The starting design was an antibody Fv, a paired heavy-chain and light-chain variable domain, modelled against a universal stress protein from Intrasporangiaceae.

Target sequence: MIITSPSPPQTPSVRPVAPPEVVAGIVNDGSAAVVAQAAVRLARELGGRVRFVQVLPDGLDDHERADAEAATFGAALRALHGRPRVQATFEAPPGDARELLVRRSRLAMALVVGQDKPGEGAQHGVAAYCQANSGCRVLVVPAPDGR

Starting design: VH: DVQLQESGPSLVKPSQTLSLTCSVTGDSITNDDWSWIRKFPGNRLEYMGYVNAIGGTVYNPSLKSRISITRDTSKNQYYLDLNSVTTEDTATYYCANWFGFYWGQGTLVTVSA VL: DIVLTQSPATLSVTPGNSVSLSCRASQSVNINLHWYQQKSHESPRLLIKAASRLNSGIPSRFSGSGSGTDFTLSINSVETEDFGMYFCQQLKGQIWTFGGGTKLEIK

Co-folded model of the target and the binder:
Amino acid sequence: MIITSPSPPQTPSVRPVAPPEVVAGIVNDGSAAVVAQAAVRLARELGGRVRFVQVLPDGLDDHERADAEAATFGAALRALHGRPRVQATFEAPPGDARELLVRRSRLAMALVVGQDKPGEGAQHGVAAYCQANSGCRVLVVPAPDGR
Amino acid sequence: DVQLQESGPSLVKPSQTLSLTCSVTGDSITNDDWSWIRKFPGNRLEYMGYVNAIGGTVYNPSLKSRISITRDTSKNQYYLDLNSVTTEDTATYYCANWFGFYWGQGTLVTVSA
Amino acid sequence: DIVLTQSPATLSVTPGNSVSLSCRASQSVNINLHWYQQKSHESPRLLIKAASRLNSGIPSRFSGSGSGTDFTLSINSVETEDFGMYFCQQLKGQIWTFGGGTKLEIK
């Protein structure tokens, strides 16, 4: 699933320098909106683009997976709404999304993730994993109130 | 619209702790990561470290045993403490956000007997 | 540690001429590099972000290029207000580093 803001086509004879990329790890756990908003804000300030990566728990059935993807995609769309043209893509990968986030971070300006829930250790928390392994600076977004 | 302002003493004696405050207006300090940078006589810049949006810190290894960066979210301020200073710590100290879009005006701190 | 080497250390130029300033990284920083101008008694001014993106409010005579390890700041038709120090900063690692600076001065 790819989300892009419209932009003029570029001619094939000129290869522009790729815009800076902000990678955002979004989880359907109440934090997706604040994480998406932080990533879009930073991308605007950098003049760059956002790559959203959905993070899913293992063991979801097809219905649960579809619901989670719709929710995280909706958060990404709302964060992009009404903003200057910020290009974005959305990935909902199979497998361990934390390892994909780290892989995407190697060429990114920043990796944006939500704060881990209390009681999550380095073994389970997305933020802790990314902070230990990222190829770029990790921005950890505080949990919304009540989370 | 974000503005940063350093404050603290301009003169510190050797062996003492250098303590500075950065006051941030126009945004909550929980919305970004916040850095301390210093410029030595002779125009060399050194990145000292940062405090992140959830209160975690990362320090330049050259300073790790002497530096502490803390914050008070209720005052929207973050702080630098540099222990056991020597004359080599004389510099202009700046606060800035993580990506360097916003900088304070800087404050000269002289370490002298 | 990623070391940034700027050259030349000092560049003397007559206003109206064009110049290029070099920043070389000891290992790849992709495009994670900023350029700053700093005049006496002022804080650093962000000129170029992400290697080539002109910051808001910066004159178009400034431009940046490069990726990986070799970066260039270009000033087309230098004006008297452009004299001062220029620094590059890498943003790839957890601890960012600055280059040693290039002093741009009137010839």

Every structure and binding outcome described here was predicted by computation, and none was measured. Residues are numbered sequentially along each chain, not by an antibody numbering scheme.

Heavy-chain Phe99 and Phe101, in CDR-H3, lay against a nonpolar patch formed by target Leu42, Leu46, Met109 and Ala110. Heavy-chain Asp33, Tyr50 and Trp98 and light-chain Trp96 surrounded target Arg137. Heavy-chain Asp27 formed a salt bridge with target Arg41, and heavy-chain Ile54 rested on target Gln115, Val140 and Pro142. The light chain covered target Pro20 and made hydrogen bonds to exposed target backbone. This design was the first running best.

## Design 1

With light-chain S52A + L91Y, predicted affinity for the target decreased. Ser52 in CDR-L2 had only grazed target Val17, and alanine made no lasting contact. In CDR-L3, Tyr91 lay against target Met109 as leucine had, but heavy-chain Phe99 lost its contact with that methionine. The larger ring may have crowded a shared site. The starting design was kept.

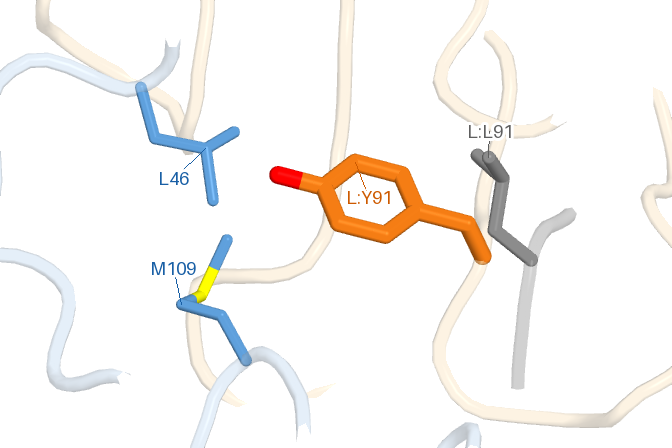
Light-chain L91Y with target Leu46 and Met109; in the close-ups, the old side chain is gray, the new one orange and target residues blue. The close-ups each come from a single predicted structure, whose polar contacts are dashed; the text follows the consensus of the predictions, so the two can differ.

## Design 2

Heavy-chain Y102F + light-chain K49R was predicted to bind more weakly than the running best. Phenylalanine lacks the hydroxyl through which Tyr102, in CDR-H3, had hydrogen-bonded to target Glu45. At framework position 49, arginine preserved lysine's contacts with the Glu45 backbone and Leu46. The missing hydroxyl was therefore the more visible cost, and neither replacement was retained.

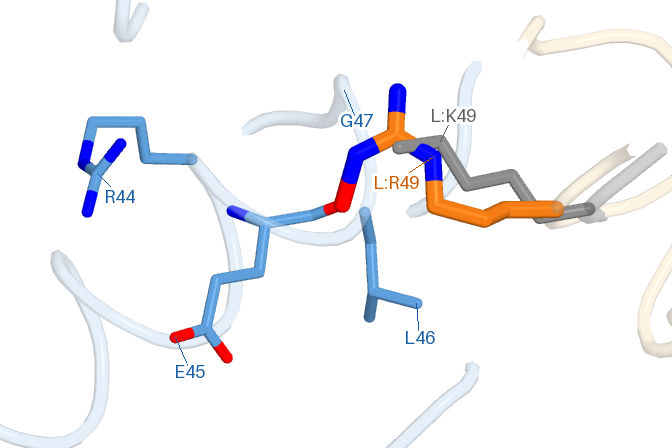
Light-chain K49R with target Arg44, Glu45, Leu46 and Gly47.

## Design 3

Modelling suggested that, upon heavy-chain N31T + I54R, the binder lost much of its affinity. Thr31 in CDR-H1 gained a backbone hydrogen bond to target Arg41, which asparagine had only brushed. Arg54 in CDR-H2 still reached target Gln115 and Val140 but lost Pro142. A long, charged side chain probably suited this largely nonpolar spot poorly. Both replacements were discarded.

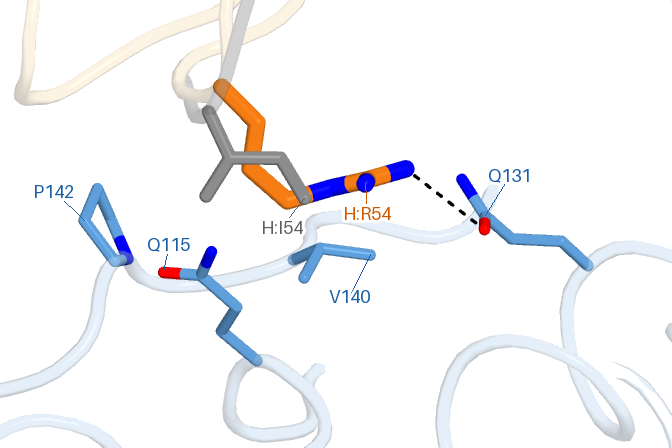
Heavy-chain I54R with target Gln115, Gln131, Val140 and Pro142.

## Design 4

The predicted affinity of the heavy-chain I54M + light-chain N32V variant fell sharply. The complex could not be modelled reliably, so its contacts were unknown. Valine in CDR-L1 could not supply Asn32's side-chain hydrogen bond to the backbone of target Ala108, and methionine is more flexible than isoleucine. Either might have mattered, and the running best was unchanged.

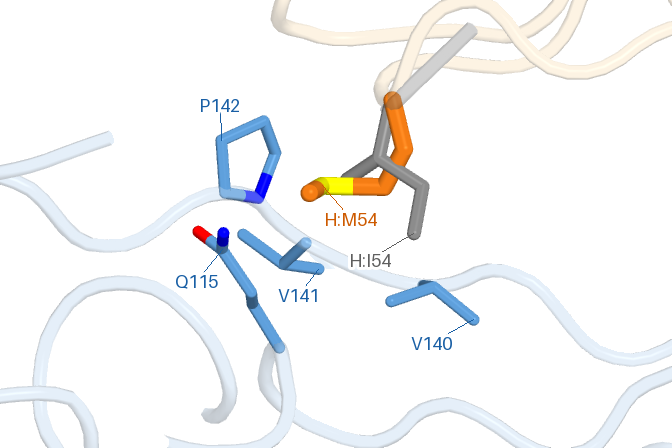
Heavy-chain I54M with target Gln115, Val140, Val141 and Pro142.

## Design 5

Against the running best, heavy-chain I54V + light-chain N30G was weaker in the prediction. Valine, one carbon smaller, kept all of isoleucine's target partners. Glycine in CDR-L1 gave up both Asn30's packing against target Leu107 and its hydrogen bond to that residue's backbone. This loss seemed the likelier cause, and the pair was dropped.

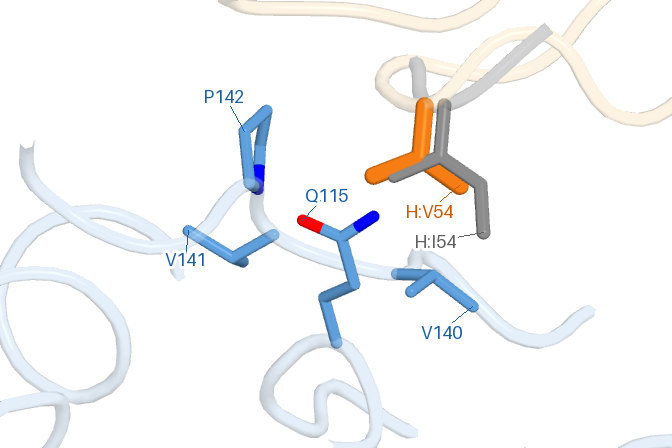
Heavy-chain I54V with target Gln115, Val140, Val141 and Pro142.

## Design 6

Upon heavy-chain D32T + light-chain K92L, the modelled binder gained affinity. Thr32 in CDR-H1 only skimmed target Leu139, as aspartate had, but it removed a charge beside that nonpolar residue. Heavy-chain Trp98 also gained contact with target Leu42. Leu92 in CDR-L3 lost lysine's hydrogen bonds to the backbone of target Arg106 and Gly135, so the gain came despite a visible sacrifice. This design became the running best.

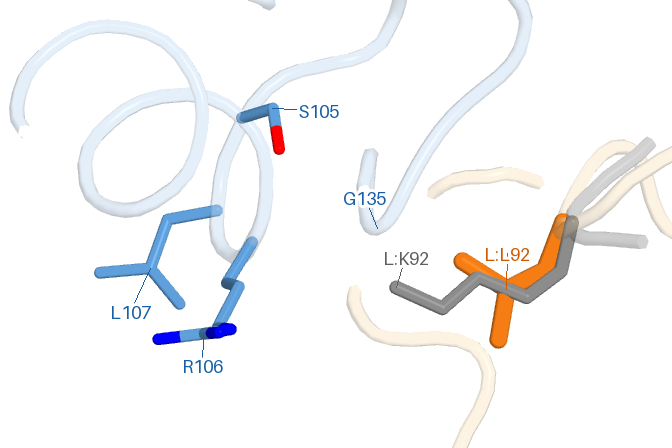
Light-chain K92L with target Ser105, Arg106, Leu107 and Gly135.

## Design 7

With heavy-chain T32Q + light-chain G93W, predicted affinity decreased greatly. Gln32 made only glancing contact with target Arg41 and Leu139. Gly93 in CDR-L3 had lain near target Gly135 and Arg137, whereas tryptophan found no stable partner. The contacts did not explain so large a loss, although the loop may have needed glycine's conformational freedom. Neither replacement was kept.

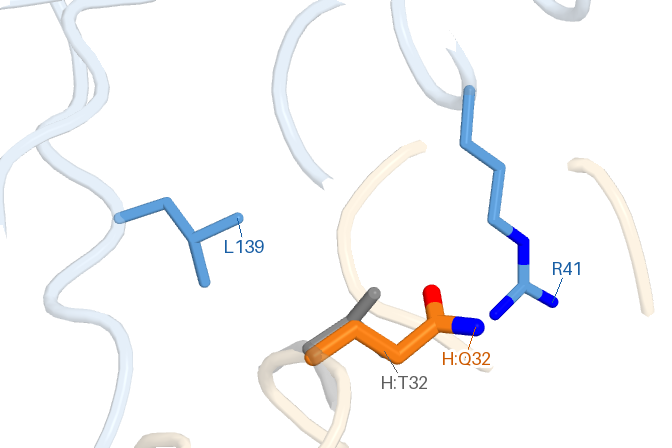
Heavy-chain T32Q with target Arg41 and Leu139.

## Design 8

Heavy-chain N52Y + light-chain R53V gave weaker predicted binding than the running best. Tyr52 in CDR-H2, like asparagine, scarcely reached target Gln131, so its bulk bought little. In CDR-L2, Arg53 had lain across target Pro19 and Pro20, and the shorter valine kept only Pro20. Heavy-chain Phe101 gained contact with target Leu42, but the design was set aside.

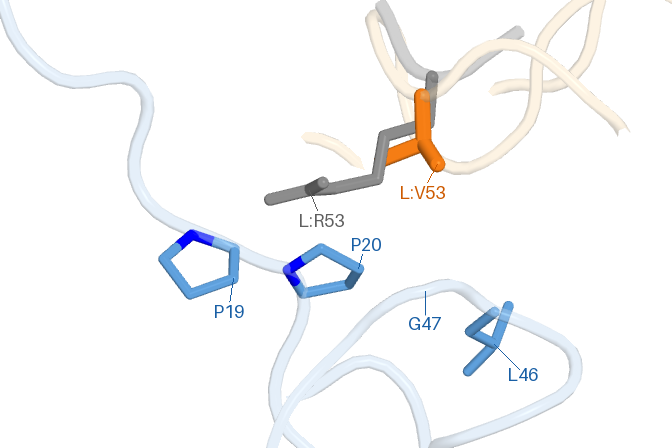
Light-chain R53V with target Pro19, Pro20, Leu46 and Gly47.

## Design 9

Modelling suggested that light-chain N30T + K49D cost the binder much of its affinity. Thr30 lost the hydrogen bond that asparagine had made, in the running best, to the backbone of target Arg106. Asp49 lost lysine's contacts with target Glu45 and Leu46 and brought a negative charge toward that glutamate, which was probably unfavorable. Heavy-chain Phe101 also disengaged from Glu45, and light-chain Ile31 from target Pro20. The running best stood.

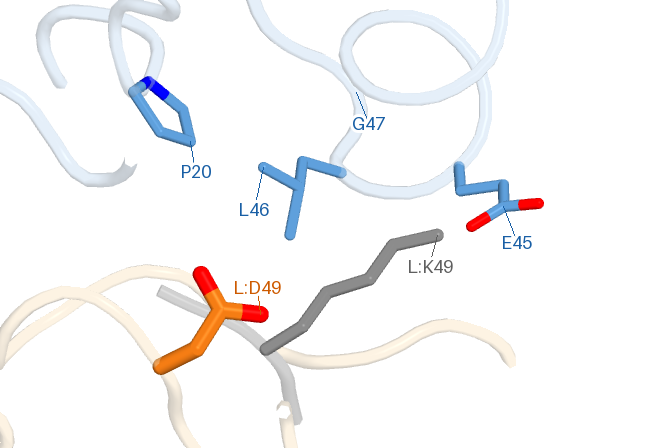
Light-chain K49D with target Pro20, Glu45, Leu46 and Gly47.

## Design 10

The heavy-chain T32D + light-chain V29I variant's predicted affinity decreased. Position 29 in CDR-L1 had no persistent target contact with either side chain. With aspartate restored at position 32, heavy-chain Trp98 lost target Leu42 and Leu139, and heavy-chain Tyr47 lost a hydrogen bond to target Arg137. Together with design 6, this suggested that threonine helped indirectly, though it was never tested alone. Thr32 and Val29 stayed.

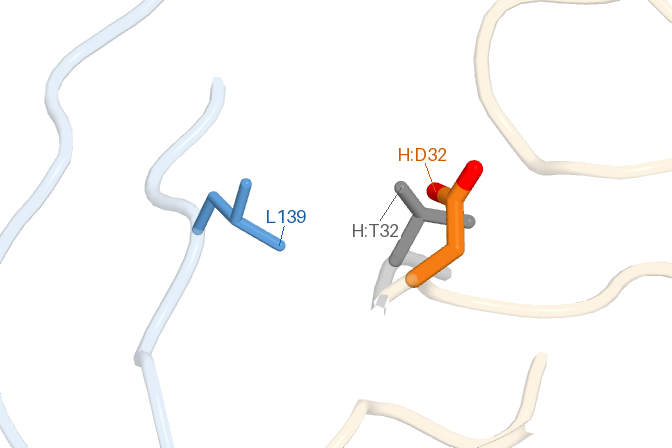
Heavy-chain T32D with target Leu139.

## Design 11

Compared with the running best, light-chain R53V + L92K was predicted to be stronger. Lys92 recovered its hydrogen bonds to the backbone of target Arg106 and Gly135, as an amino group can and a leucine side chain cannot. Light-chain Asn30 moved its hydrogen bond from target Arg106 back to Leu107. Val53 again touched only target Pro20. Since valine had also appeared in the weaker design 8, lysine's return was a plausible source of the gain. This became the running best, differing from the start by heavy-chain D32T and light-chain R53V.

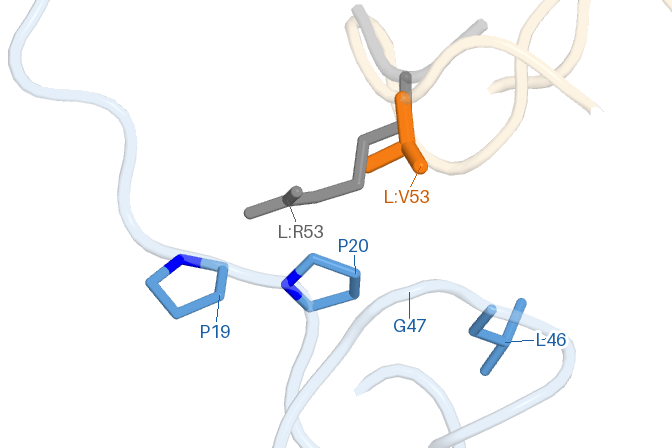
Light-chain R53V with target Pro19, Pro20, Leu46 and Gly47.

## Design 12

Upon heavy-chain N52S + light-chain V53R, the modelled binder roughly retained its affinity. Ser52 lost a marginal contact with target Gln131, and neighboring heavy-chain Ala53 left target Pro142. Arg53 kept target Pro20 and added a hydrogen bond to the backbone of Gly47. These changes may have cancelled, or each may have mattered little. The running best was not replaced.

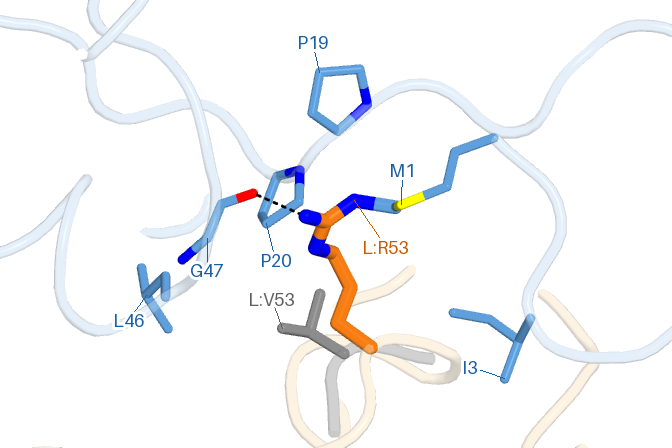
Light-chain V53R with target Pro19, Pro20, Leu46 and Gly47.

## Design 13

With heavy-chain W98G + light-chain K49A, predicted affinity was about maintained. Trp98 in CDR-H3 had covered target Leu42, Arg137 and Leu139, while glycine only grazed Arg137. Ala49 lost the hydrogen bond to target Glu45 and most of the contact with Leu46. However, heavy-chain Phe99 shifted from target Leu46 and Met109 to Arg137, and heavy-chain Tyr50 gained a hydrogen bond to that arginine. This rearrangement may have compensated, showing that a residue with many contacts need not be indispensable. The running best was kept.

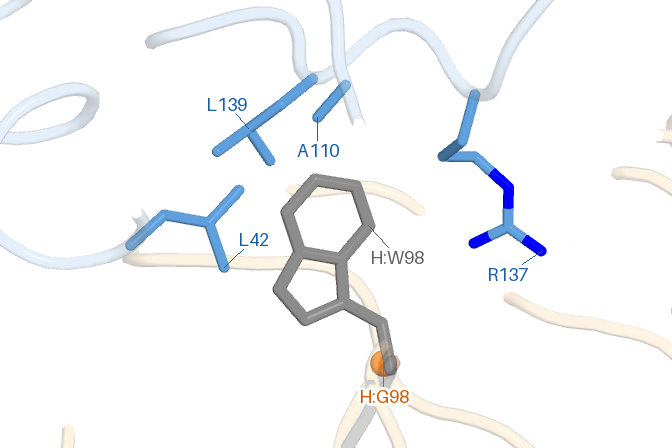
Heavy-chain W98G with target Leu42, Ala110, Arg137 and Leu139.

## Design 14

Heavy-chain Y50W + F101K bound more weakly than the running best in the prediction. Trp50 in CDR-H2 lay against target Arg137 as tyrosine had. Lys101 formed a salt bridge with target Glu45 but gave up the ring's contacts with Leu42 and Leu46. Heavy-chain Phe99 lost target Met109 and Ala110, and the bridge from heavy-chain Asp27 to target Arg41 disappeared. New charge pairing apparently did not repay these losses, and the design was dropped.

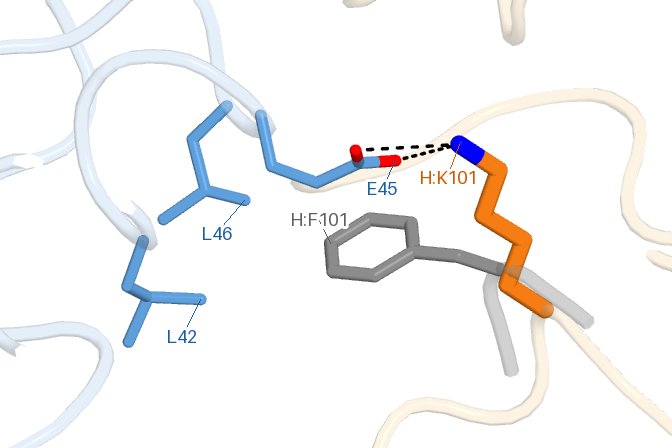
Heavy-chain F101K with target Leu42, Glu45 and Leu46.

## Design 15

Modelling suggested that, upon heavy-chain A53E + F101Y, the binder lost affinity severely. No dependable binding orientation emerged. Ala53 in CDR-H2 had rested against target Pro142, and Phe101 against Leu42, Glu45 and Leu46. Each replacement added size and polarity at a largely nonpolar contact, but their effects could not be separated. Neither was carried forward.

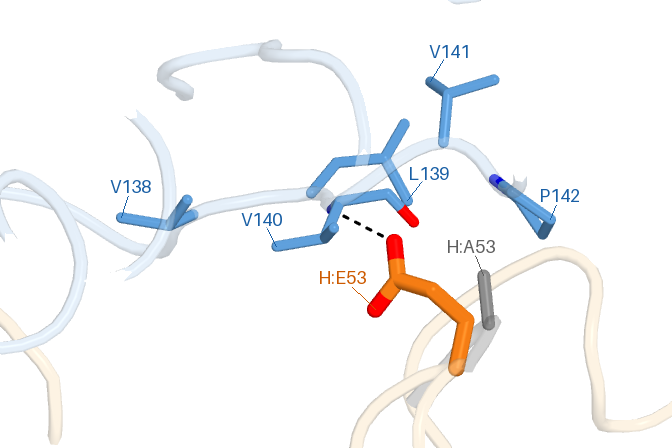
Heavy-chain A53E with target Val138, Leu139, Val140, Val141 and Pro142.

## Design 16

The light-chain K49W + G93A variant's predicted affinity decreased greatly. Trp49 touched target Pro20 and Leu46 but lost the hydrogen bond to Glu45, while position 93 had no lasting contact before or after. The binder shifted, with heavy-chain Phe99 leaving target Leu42 and Ala110, and heavy-chain Phe101 leaving Glu45. Because alanine had been tolerated at position 49, tryptophan's bulk or the loss of Gly93 seemed more likely responsible than the missing bond. The running best stood.

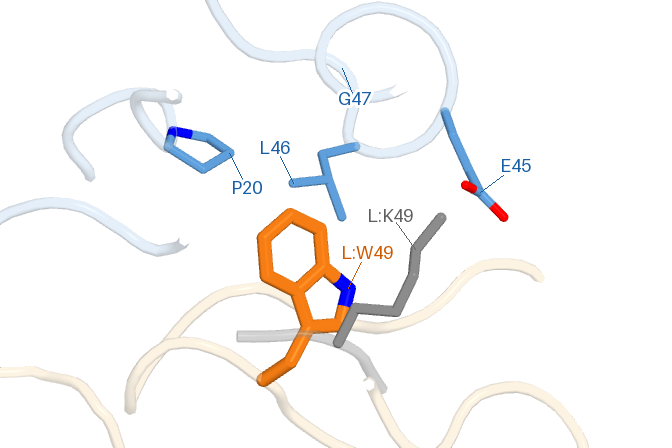
Light-chain K49W with target Pro20, Glu45, Leu46 and Gly47.

## Design 17

Against the running best, heavy-chain Y50D + light-chain W96F was stronger in the prediction. Asp50 replaced tyrosine's packing against target Arg137 with a salt bridge, joining heavy-chain Asp33 around the positive charge. Phe96 in CDR-L3 kept an aromatic face against the same arginine. Heavy-chain Trp98 lost target Leu42, and heavy-chain Phe99 lost Ala110. The added charge pair probably outweighed those losses, although the smaller ring may also have helped. Both replacements were kept.

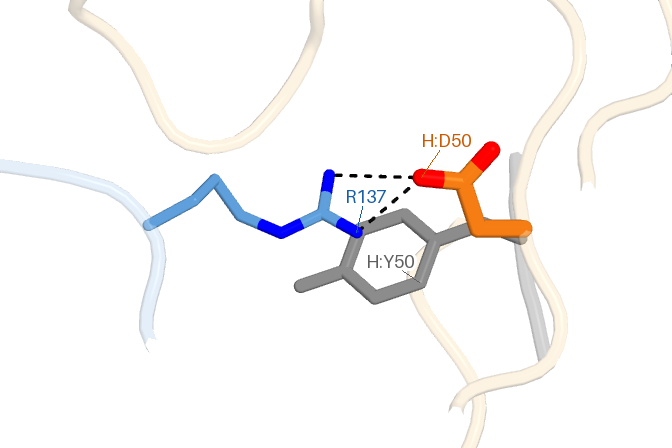
Heavy-chain Y50D with target Arg137.

## The final design

Design 17 was the best overall, with a confidently modelled interface and far stronger predicted binding than the start. It carried heavy-chain D32T + Y50D and light-chain R53V + W96F.

Final design: VH: DVQLQESGPSLVKPSQTLSLTCSVTGDSITNTDWSWIRKFPGNRLEYMGDVNAIGGTVYNPSLKSRISITRDTSKNQYYLDLNSVTTEDTATYYCANWFGFYWGQGTLVTVSA VL: DIVLTQSPATLSVTPGNSVSLSCRASQSVNINLHWYQQKSHESPRLLIKAASVLNSGIPSRFSGSGSGTDFTLSINSVETEDFGMYFCQQLKGQIFTFGGGTKLEIK

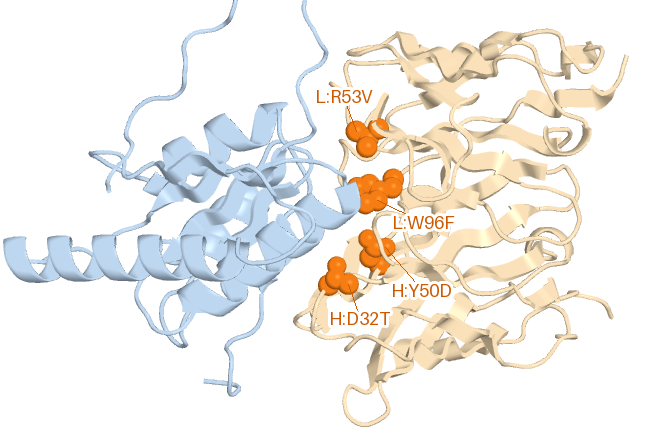
The whole final complex, with the target pale blue, the binder pale orange and side chains that differ from the start as orange spheres.

Because replacements came in pairs, preferences at single positions remained inferences. The predictions favored surrounding target Arg137 with acidic and aromatic groups: heavy-chain Asp33 and Asp50, the hydroxyl of heavy-chain Tyr47, and light-chain Phe96. On the patch around target Leu42, Leu46 and Met109, they favored nonpolar rings at heavy-chain 99 and 101. Near target Pro142, heavy-chain Ala53 and Ile54 were never improved upon, and uncharged threonine was preferred at heavy-chain 32.

Around these sites, the predictions favored hydrogen-bond donors facing the target backbone, namely light-chain Asn30, Asn32 and Lys92. The best design also kept heavy-chain Asp27 for target Arg41 and Tyr102 for target Glu45. Light-chain 53 accepted valine or arginine, and heavy-chain Trp98 and light-chain Lys49 could be trimmed together. The changes to avoid, judging by predicted affinity, were charged or polar groups at the nonpolar contacts, an acid or a bulky ring at light-chain 49, and added bulk at light-chain Leu91 or Gly93.